The target was a helix-turn-helix domain-containing protein from Providencia, or possibly one domain of it: MGIKARYGKETPLTSKQHLAQAVGRQIYLTRRGRGLTGSELAEKLGVSQQQVSRYERGVCRIDVDALVYLLNQLNVPLDVFFHDVSLTLKELSPETYAQYHSLFSPVVNLTRDQYVLMKANHYFN

Its binding site was a largely helical surface mixing charged and hydrophobic side chains. The starting binder was a 120-residue nanobody: QVQLVESGGGMVQPGGSLRLSCAASGFTFSSYYMSWVRRAPGKGPEWVSYISSNSSLIIYADSVKGRFTISRDNAKNTLYLQMNSLKPEDTALYYCARESIQGVPGLDYWGQGTQVTVSS

In silico complex, binder last:
């Protein structure tokens, strides 16, 4: 298989779908960084493993309050999370990134010292 | 014909260092996120580290933070893992793995691995 996971459908993804994929990808990567299985995260959230999989695949929208709760359980600051989402989005869909660029400016345009401290806190916590 | 070939493993004493390499071919390496995964004897796979296509996003498993550094050279189609302050529990077969960039998050291709043995 190796290539083109979406090519089986060949429907162009909307910008909202790309954003959902970037958020979901970042949830997945953060969970793996904490050494948690999908089942273990599901237990922490009080949801099914299938629901965690849906969040991570970006096929189900996550409510803002659910996302905040999730990031608290993973001990991840919002600014770090959304900085990484913006980087993932830029790589998934440069067009969608450009569309949302002004919304990401506060986290993307952090001063060098702010960004270094943010990354250091993420990696050492 | 995606191919990932790891090298640089070996035997080392605790506290030592090793640098692993992964030569990639058969796909546009610079477009893919990459990971290192390890499998200790008798255990299942453990994800070690992740690096995005342009190295702007790097994530480590808590067990290796501060000791391991992932990097890549897109001009040479090569992924690296610098391992410092090695411990006996780092003994494992280390795999280079390609991250899916769309659809279900996960590792879609793996190399054959390179053995790292840390013994006192």
């Amino acid at each position: 298989m190796g290539i083109k996971a979406r090519y089986g459908k060949e429907t162009p993804l909307t910008s909202k779908q790309h954003l959902a994929q970037a958020v979901g990808r970042q949830i997945y990567l953060t969970r793996r960084g904490r050494g948690l299985t999908g089942s273990e995260l599901a237990e922490k959230l009080g949801v099914s493993q299938q629901q965690v999989s849906r969040y991570e695949r970006g096929v189900c929208r996550i409510d803002v309050d659910a996302l905040v709760y999730l990031l608290n359980q993973l001990n991840v600051p919002l600014d770090v999370f959304f900085h990484d989402v913006s980087l993932t989005l830029k790589e998934l869909s440069p067009e969608t990134y450009a569309q949302y660029h002004s919304l990401f400016s506060p986290v993307v345009n952090l001063t060098r010292d702010q960004y270094v401290l943010m990354k250091a806190n993420h990696y050492f916590n | 014909q995606v191919q990932l070939v790891e090298s640089g493993g070996g035997m080392v004493q605790p506290g030592g260092s090793l640098r692993l390499s992964c030569a990639a071919s058969g796909f546009t390496f610079s477009s893919y996120y990459m990971s290192w995964v390890r499998r200790a004897p008798g255990k299942g796979p453990e994800w070690v580290s992740y690096i995005s296509s342009n190295s702007s996003l790097i994530i480590y498993a808590d067990s290796v933070k501060g000791r391991f550094t992932i990097s890549r050279d897109n001009a040479k189609n090569t992924l690296y893992l610098q391992m410092n302050s090695l411990k006996p529990e780092d003994t494992a077969l280390y795999y280079c793995a390609r991250e899916s960039i769309q659809g279900v998050p996960g590792l879609d291709y793996w190399g054959q691995g390179t053995q790292v043995t840390v013994s006192s």

Nothing was tested at the bench, so all structures and effects on binding are computational predictions. Numbering is sequential along each chain and follows no antibody scheme.

In the starting model, the binder's CDR2 loop lay against target L29, D84, L87 and E91, while CDR1 reached target I3, R32 and E91. CDR3 met target R25, Y28, R32, E56 and R57, and the framework added contacts around target R32, G33, R34 and Y123. Each step made replacements in the baseline, meaning the best binder up to that point.

## Step 1: S35V and S56G

Binder S35 in CDR1 hydrogen-bonded to target R32, and S56 in CDR2 grazed target L87 and E91. In the prediction, the variant looked like a far worse binder than the baseline and was dropped. It had no dependable bound position. Valine removed a hydroxyl and glycine may have loosened CDR2, but their effects could not be separated.

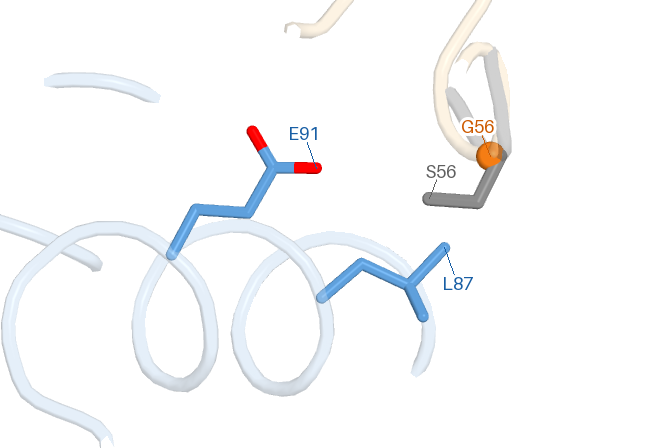
S56G is overlaid on the baseline pose near target L87 and E91, with the old side chain gray, the new residue orange and the target blue. In every panel, a dashed line is a polar contact in that particular model; the text follows the consensus of the predictions, so the two can differ.

## Step 2: Y33N and I58H

Binder Y33 in CDR1 rested against target E91, while I58 in CDR2 only brushed target Y123. If these replacements were made, binding would probably be severely compromised, so the baseline stood. The model could not place the variant reliably. Losing the broad tyrosine ring was one plausible cause, and a more polar residue at 58 was another.

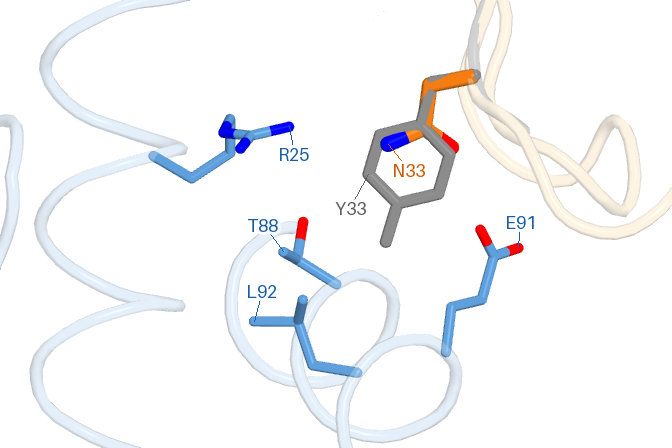
Y33N is overlaid on the baseline pose near target R25, T88, E91 and L92.

## Step 3: S52N

Binder S52 in CDR2 sat against target E91. Carrying S52N, the modelled complex appeared more stable, and this variant became the baseline. N52 still lay against E91, while binder S35 lost its hydrogen bond to target R32. The longer amide side chain may have suited the glutamate better, though the contacts did not explain the gain.

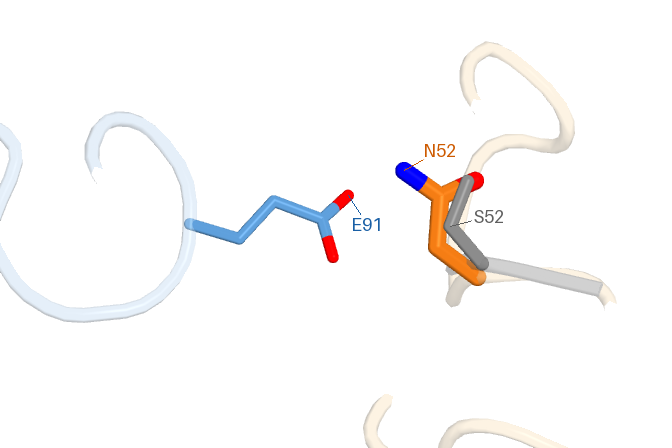
S52N is shown beside target E91.

## Step 4: Y50W and S53K

In CDR2, binder Y50 covered target L29 and S53 hydrogen-bonded to target E91. Relative to the baseline, the pair did not appreciably alter the predicted association and was not kept. W50 still covered L29, K53 leaned on E91 with a backbone hydrogen bond, and binder E99 gained a salt bridge to target R25. Both positions seemed to have room for larger side chains, although opposing effects could have cancelled.

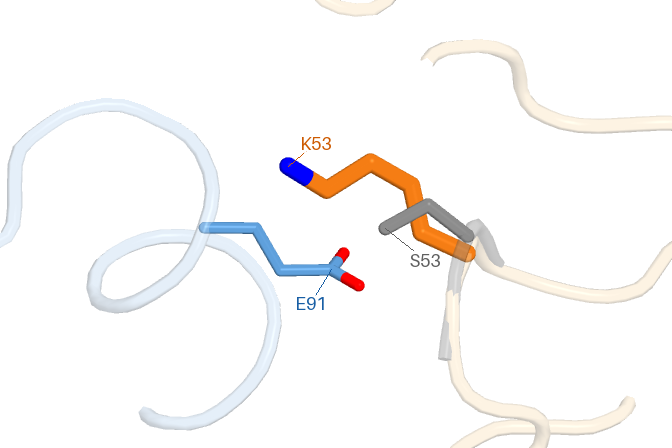
S53K is shown beside target E91.

## Step 5: N52G, Q102R and V104G

Binder N52 contacted target E91. In CDR3, Q102 had no consistent partner and V104 lay against target R57. Under these replacements, predicted affinity went down sharply, and they were discarded. No credible complex emerged. The glycines may have cost packing and loop rigidity, or the arginine may have been repelled by the basic surface around CDR3.

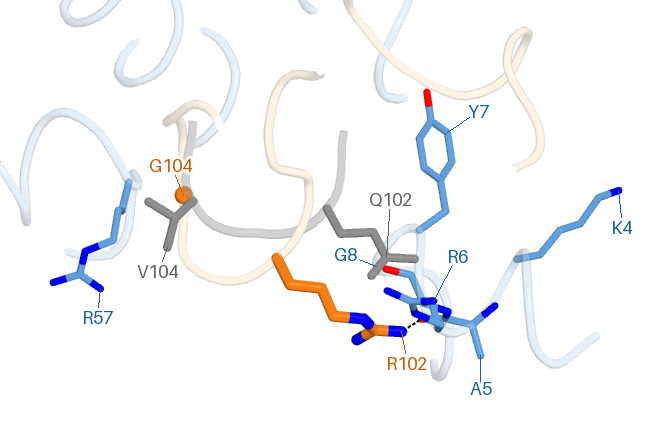
Q102R and V104G are shown with target K4, R6, Y7 and R57.

## Step 6: S100D and P105T

In CDR3, binder S100 made a backbone hydrogen bond to target R25, and P105 nestled among target R25, Y28, E56 and R57. The variant looked like a much poorer binder in the model, leaving the baseline unchanged. Its placement was uncertain. Proline both restrains a loop and offers a compact nonpolar ring, so its loss was a reasonable suspect, but this step did not isolate it.

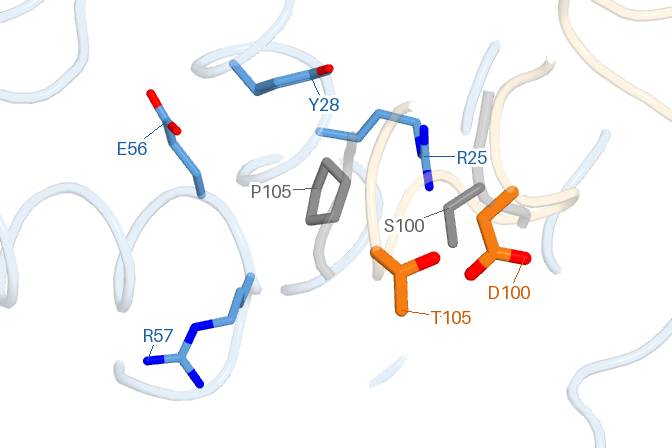
P105T and S100D are overlaid on the baseline pose near target R25, Y28, E56 and R57.

## Step 7: N52D and I59D

Binder N52 adjoined target E91, and I59 in CDR2 pressed against target L29. Were both aspartates introduced, binding would be expected to suffer badly, so neither was retained. The model settled on no clear arrangement. Either charge could have been responsible, since D52 would face another carboxylate and D59 would need to shed water to meet a leucine.

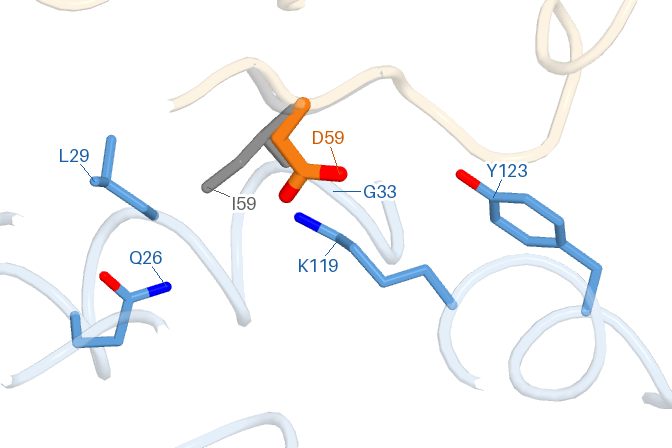
I59D is overlaid on the baseline pose near target Q26, L29, K119 and Y123.

## Step 8: V104A

Binder V104 lay against target R57. With V104A, the computed complex appeared about as stable as the baseline, which stayed in place. Alanine preserved the contact with R57, suggesting that valine's extra methyl groups contributed little here.

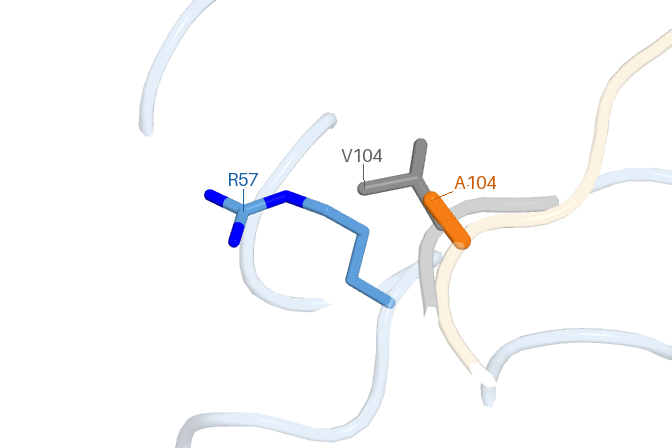
V104A is shown beside target R57.

## Step 9: N54S and S100D

Binder N54 in CDR2 now only skimmed target E91, and S100 had its backbone hydrogen bond to target R25. Relative to the baseline, the pair strengthened the predicted association, and both were carried forward.

S54 hydrogen-bonded to E91 through backbone and side chain, and neighbouring binder S53 gained a backbone bond to the same glutamate. D100 kept the backbone bond to R25. The smaller serine may have let CDR2 close around E91, while aspartate may have complemented the basic surface, though neither was tested alone. The acceptance of S100D here also pointed to P105T as the likelier problem in step 6.

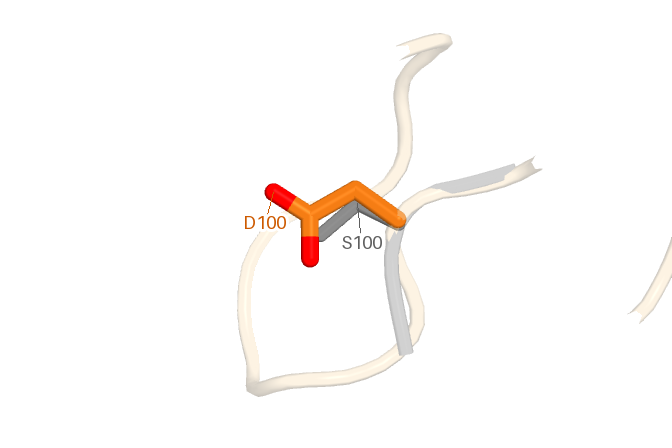
S100D is shown with no target residue near enough to be drawn.

## Step 10: Y33H, Y50I and L57Y

Binder Y33 contacted target R25 and E91, Y50 covered target L29, and L57 in CDR2 lay against target D84 and L87. Under these replacements, computed affinity fell steeply, and the set was rejected. With no trustworthy structure, the cause remained open. Positions 33 and 50 may have lost needed surface, or tyrosine at 57 may have crowded the target helix.

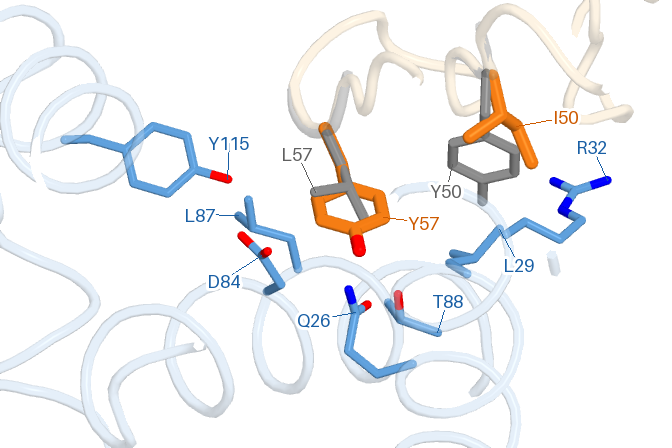
L57Y and Y50I are overlaid on the baseline pose near target L29, D84 and L87.

## Step 11: S31T and G103Y

Binder S31 in CDR1 had no lasting target contact, and G103 in CDR3 lightly touched target Q21 and R57. The modelled variant looked like a far weaker binder and was set aside. The nanobody shifted on the target, with T31 still unengaged and Y103 only grazing R57. The bulky ring may have displaced CDR3, although an effect of T31 could not be excluded.

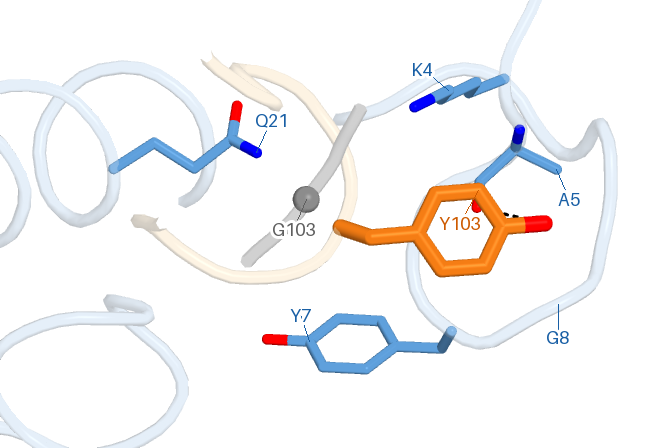
G103Y is shown with target K4, A5, Y7, G8 and Q21.

## Step 12: N52H, I59F and P105R

Binder N52 by now hydrogen-bonded to target E91, I59 met target L29, and P105 sat among target R25, Y28, E56 and R57. If all three replacements were made, binding would probably be greatly impaired, so the baseline held. No convincing docked structure resulted. Each added bulk at an existing contact, and R105 would bring positive charge near target arginines, making crowding or repulsion plausible.

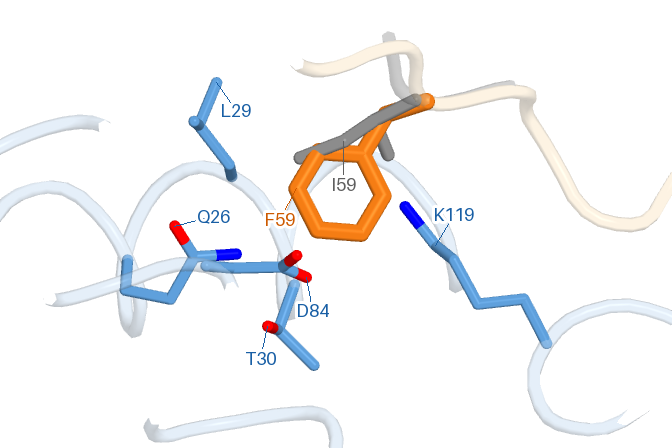
I59F is shown with target Q26, L29, T30, D84 and K119.

## Step 13: I59V

Binder I59 made a hydrophobic contact with target L29. Carrying I59V, the predicted complex appeared less stable than the baseline, and isoleucine stayed. V59 scarcely reached L29. Because this replacement came alone and removed just one carbon, the likeliest reading was that the contact needed isoleucine's full length.

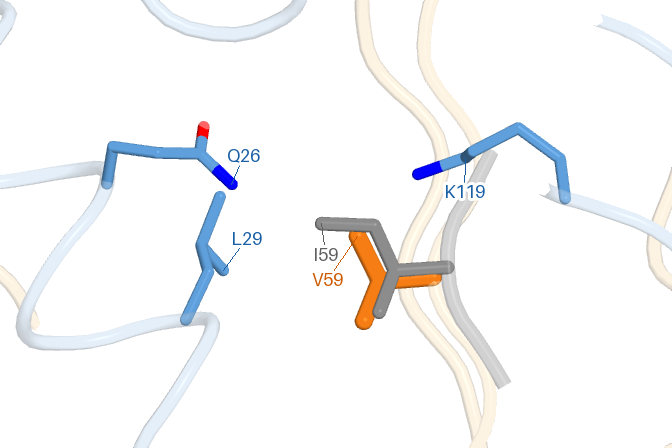
I59V is shown with target Q26, L29 and K119.

## Step 14: Y33K and E99R

Binder Y33 lay against target R25 and E91, and E99 in CDR3 formed a salt bridge with target R32. Relative to the baseline, the pair greatly weakened the computed association and was dropped. The bound geometry was unresolved. Positive side chains near the target's arginines were probably unfavorable, on top of losing the ring and the salt bridge.

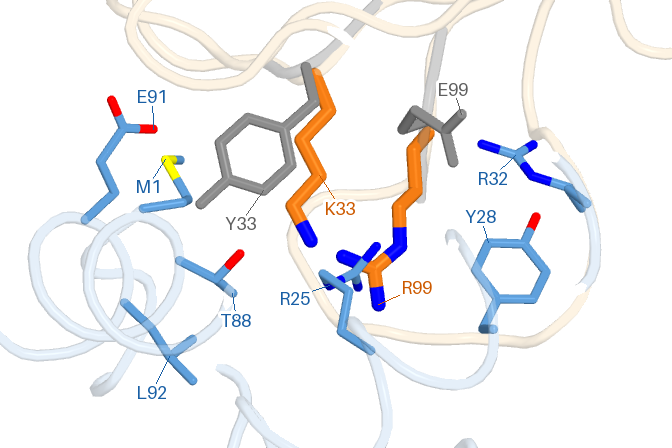
Y33K and E99R are overlaid on the baseline pose near target R25, Y28, R32 and E91.

## Step 15: Y33I, I58Q and E99Q

Binder Y33 and E99 had those same partners, while I58 made a backbone hydrogen bond to target K119. Under these replacements, expected affinity dropped heavily, and none was kept. The model gave no reliable contacts. No positive charge was added this time, so losing the ring or the carboxylate may have been costly in itself, though I58Q could also have contributed.

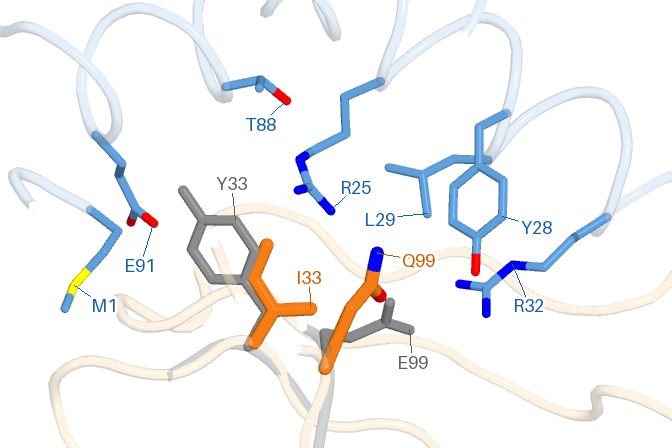
E99Q and Y33I are overlaid on the baseline pose near target R25, Y28, R32 and E91.

## Step 16: Y50V, S55D and P105A

Binder Y50 covered target L29, S55 in CDR2 had no regular partner, and P105 fitted against target R25, Y28, E56 and R57. The variant looked like a much worse binder by prediction and was not adopted. It could not be positioned with confidence. Smaller residues at 50 and 105 may have left gaps, and D55 added negative charge to a loop facing acidic target residues.

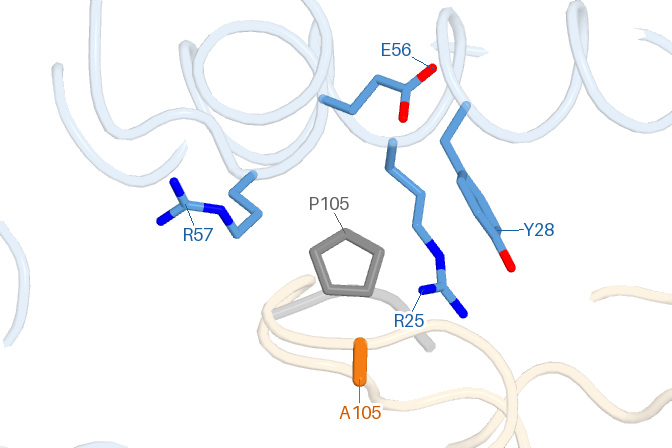
P105A is shown with target R25, Y28, E56 and R57.

## Step 17: S53I, G103S and V104A

Binder S53 made a backbone hydrogen bond to target E91, G103 brushed target Q21 and R57, and V104 rested on R57. If these replacements were made, binding would probably be improved, and the variant became the baseline.

I53 kept the backbone bond and added packing against E91. S103 lay against target K4 and made a backbone hydrogen bond to target R25, while A104 made one to K4 and contacted target Y7 and R57. Binder D100 traded its backbone bond to R25 for a salt bridge with target R6. Binder E99 gained a salt bridge with R25, and binder S56 settled against target L87.

Small residues at 103 and 104 may have let CDR3 fit against the target's N-terminal segment. V104A alone had been neutral on an earlier baseline, so the gain probably involved the other replacements or the combination.

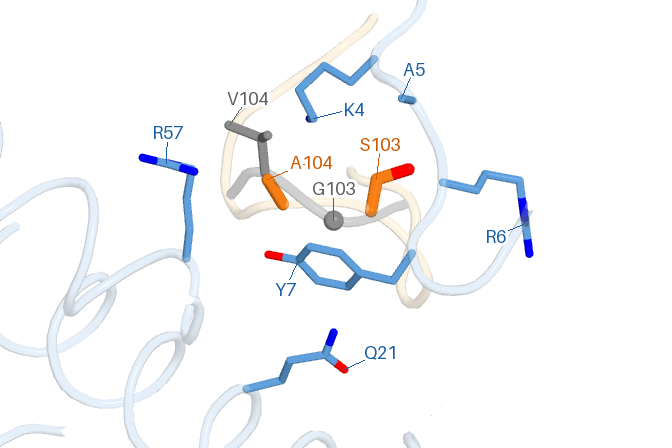
V104A and G103S are shown with target K4, R6, Y7 and R57.

## Step 18: S54T and L107F

Binder S54 hydrogen-bonded to target E91, and L107 in CDR3 made glancing contact with target K4, Y28 and R32. Carrying both replacements, the modelled complex appeared about as stable as the baseline, which was retained. T54 preserved the bonds to E91, presumably because threonine also offers a hydroxyl. F107 only grazed R32, and binder E99 gained a hydrogen bond to target Y28 without evident benefit.

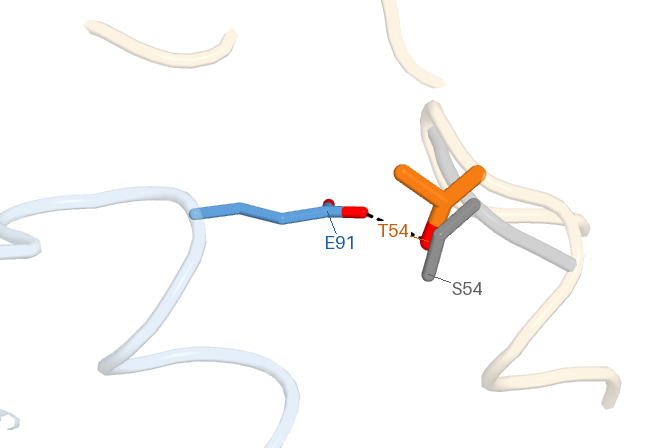
S54T is shown beside target E91.

## The resulting design

The best design came from step 17 and carried S52N, S53I, N54S, S100D, G103S and V104A. It was predicted to bind far better than the start, with a confidently modelled interface. Its sequence was: QVQLVESGGGMVQPGGSLRLSCAASGFTFSSYYMSWVRRAPGKGPEWVSYINISSSLIIYADSVKGRFTISRDNAKNTLYLQMNSLKPEDTALYYCAREDIQSAPGLDYWGQGTQVTVSS

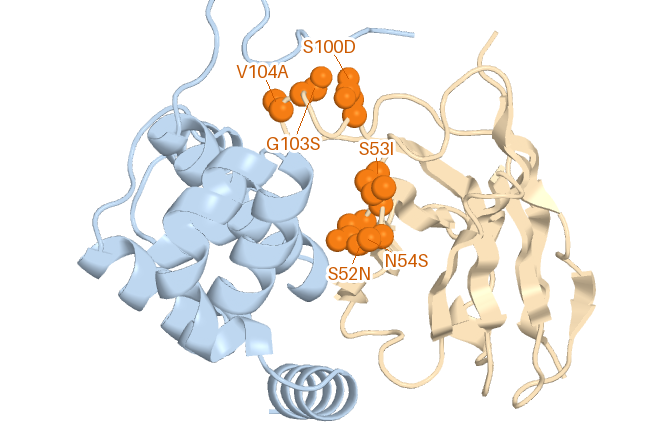
The whole final complex is shown with the target pale blue, the binder pale orange and side chains that differ from the start as orange spheres.

## What the predictions favored

Around target E91, the predictions favored neutral hydrogen-bond donors, with asparagine at binder 52 and serine or threonine at 54. Position 53 bonded through the backbone and accepted larger side chains. Against target L29, they favored an aromatic residue at binder 50 and isoleucine at 59, with binder L57 covering target D84 and L87 nearby.

Facing the target's arginines, the preferred binder had tyrosine at 33, acidic residues at 99 and 100, and proline at 105. Serine at 103 and alanine at 104 fitted the target's N-terminal segment. Framework W47, D62 and K65 also contacted the target but were never varied.

The predictions argued against shortening binder I59, a conclusion supported by a single replacement. Less certainly, because the changes came in groups, they disfavored removing the rings at 33, 50 or 105, losing the acid at 99, putting acids at 52 or 59, and adding a bulky side chain at 103.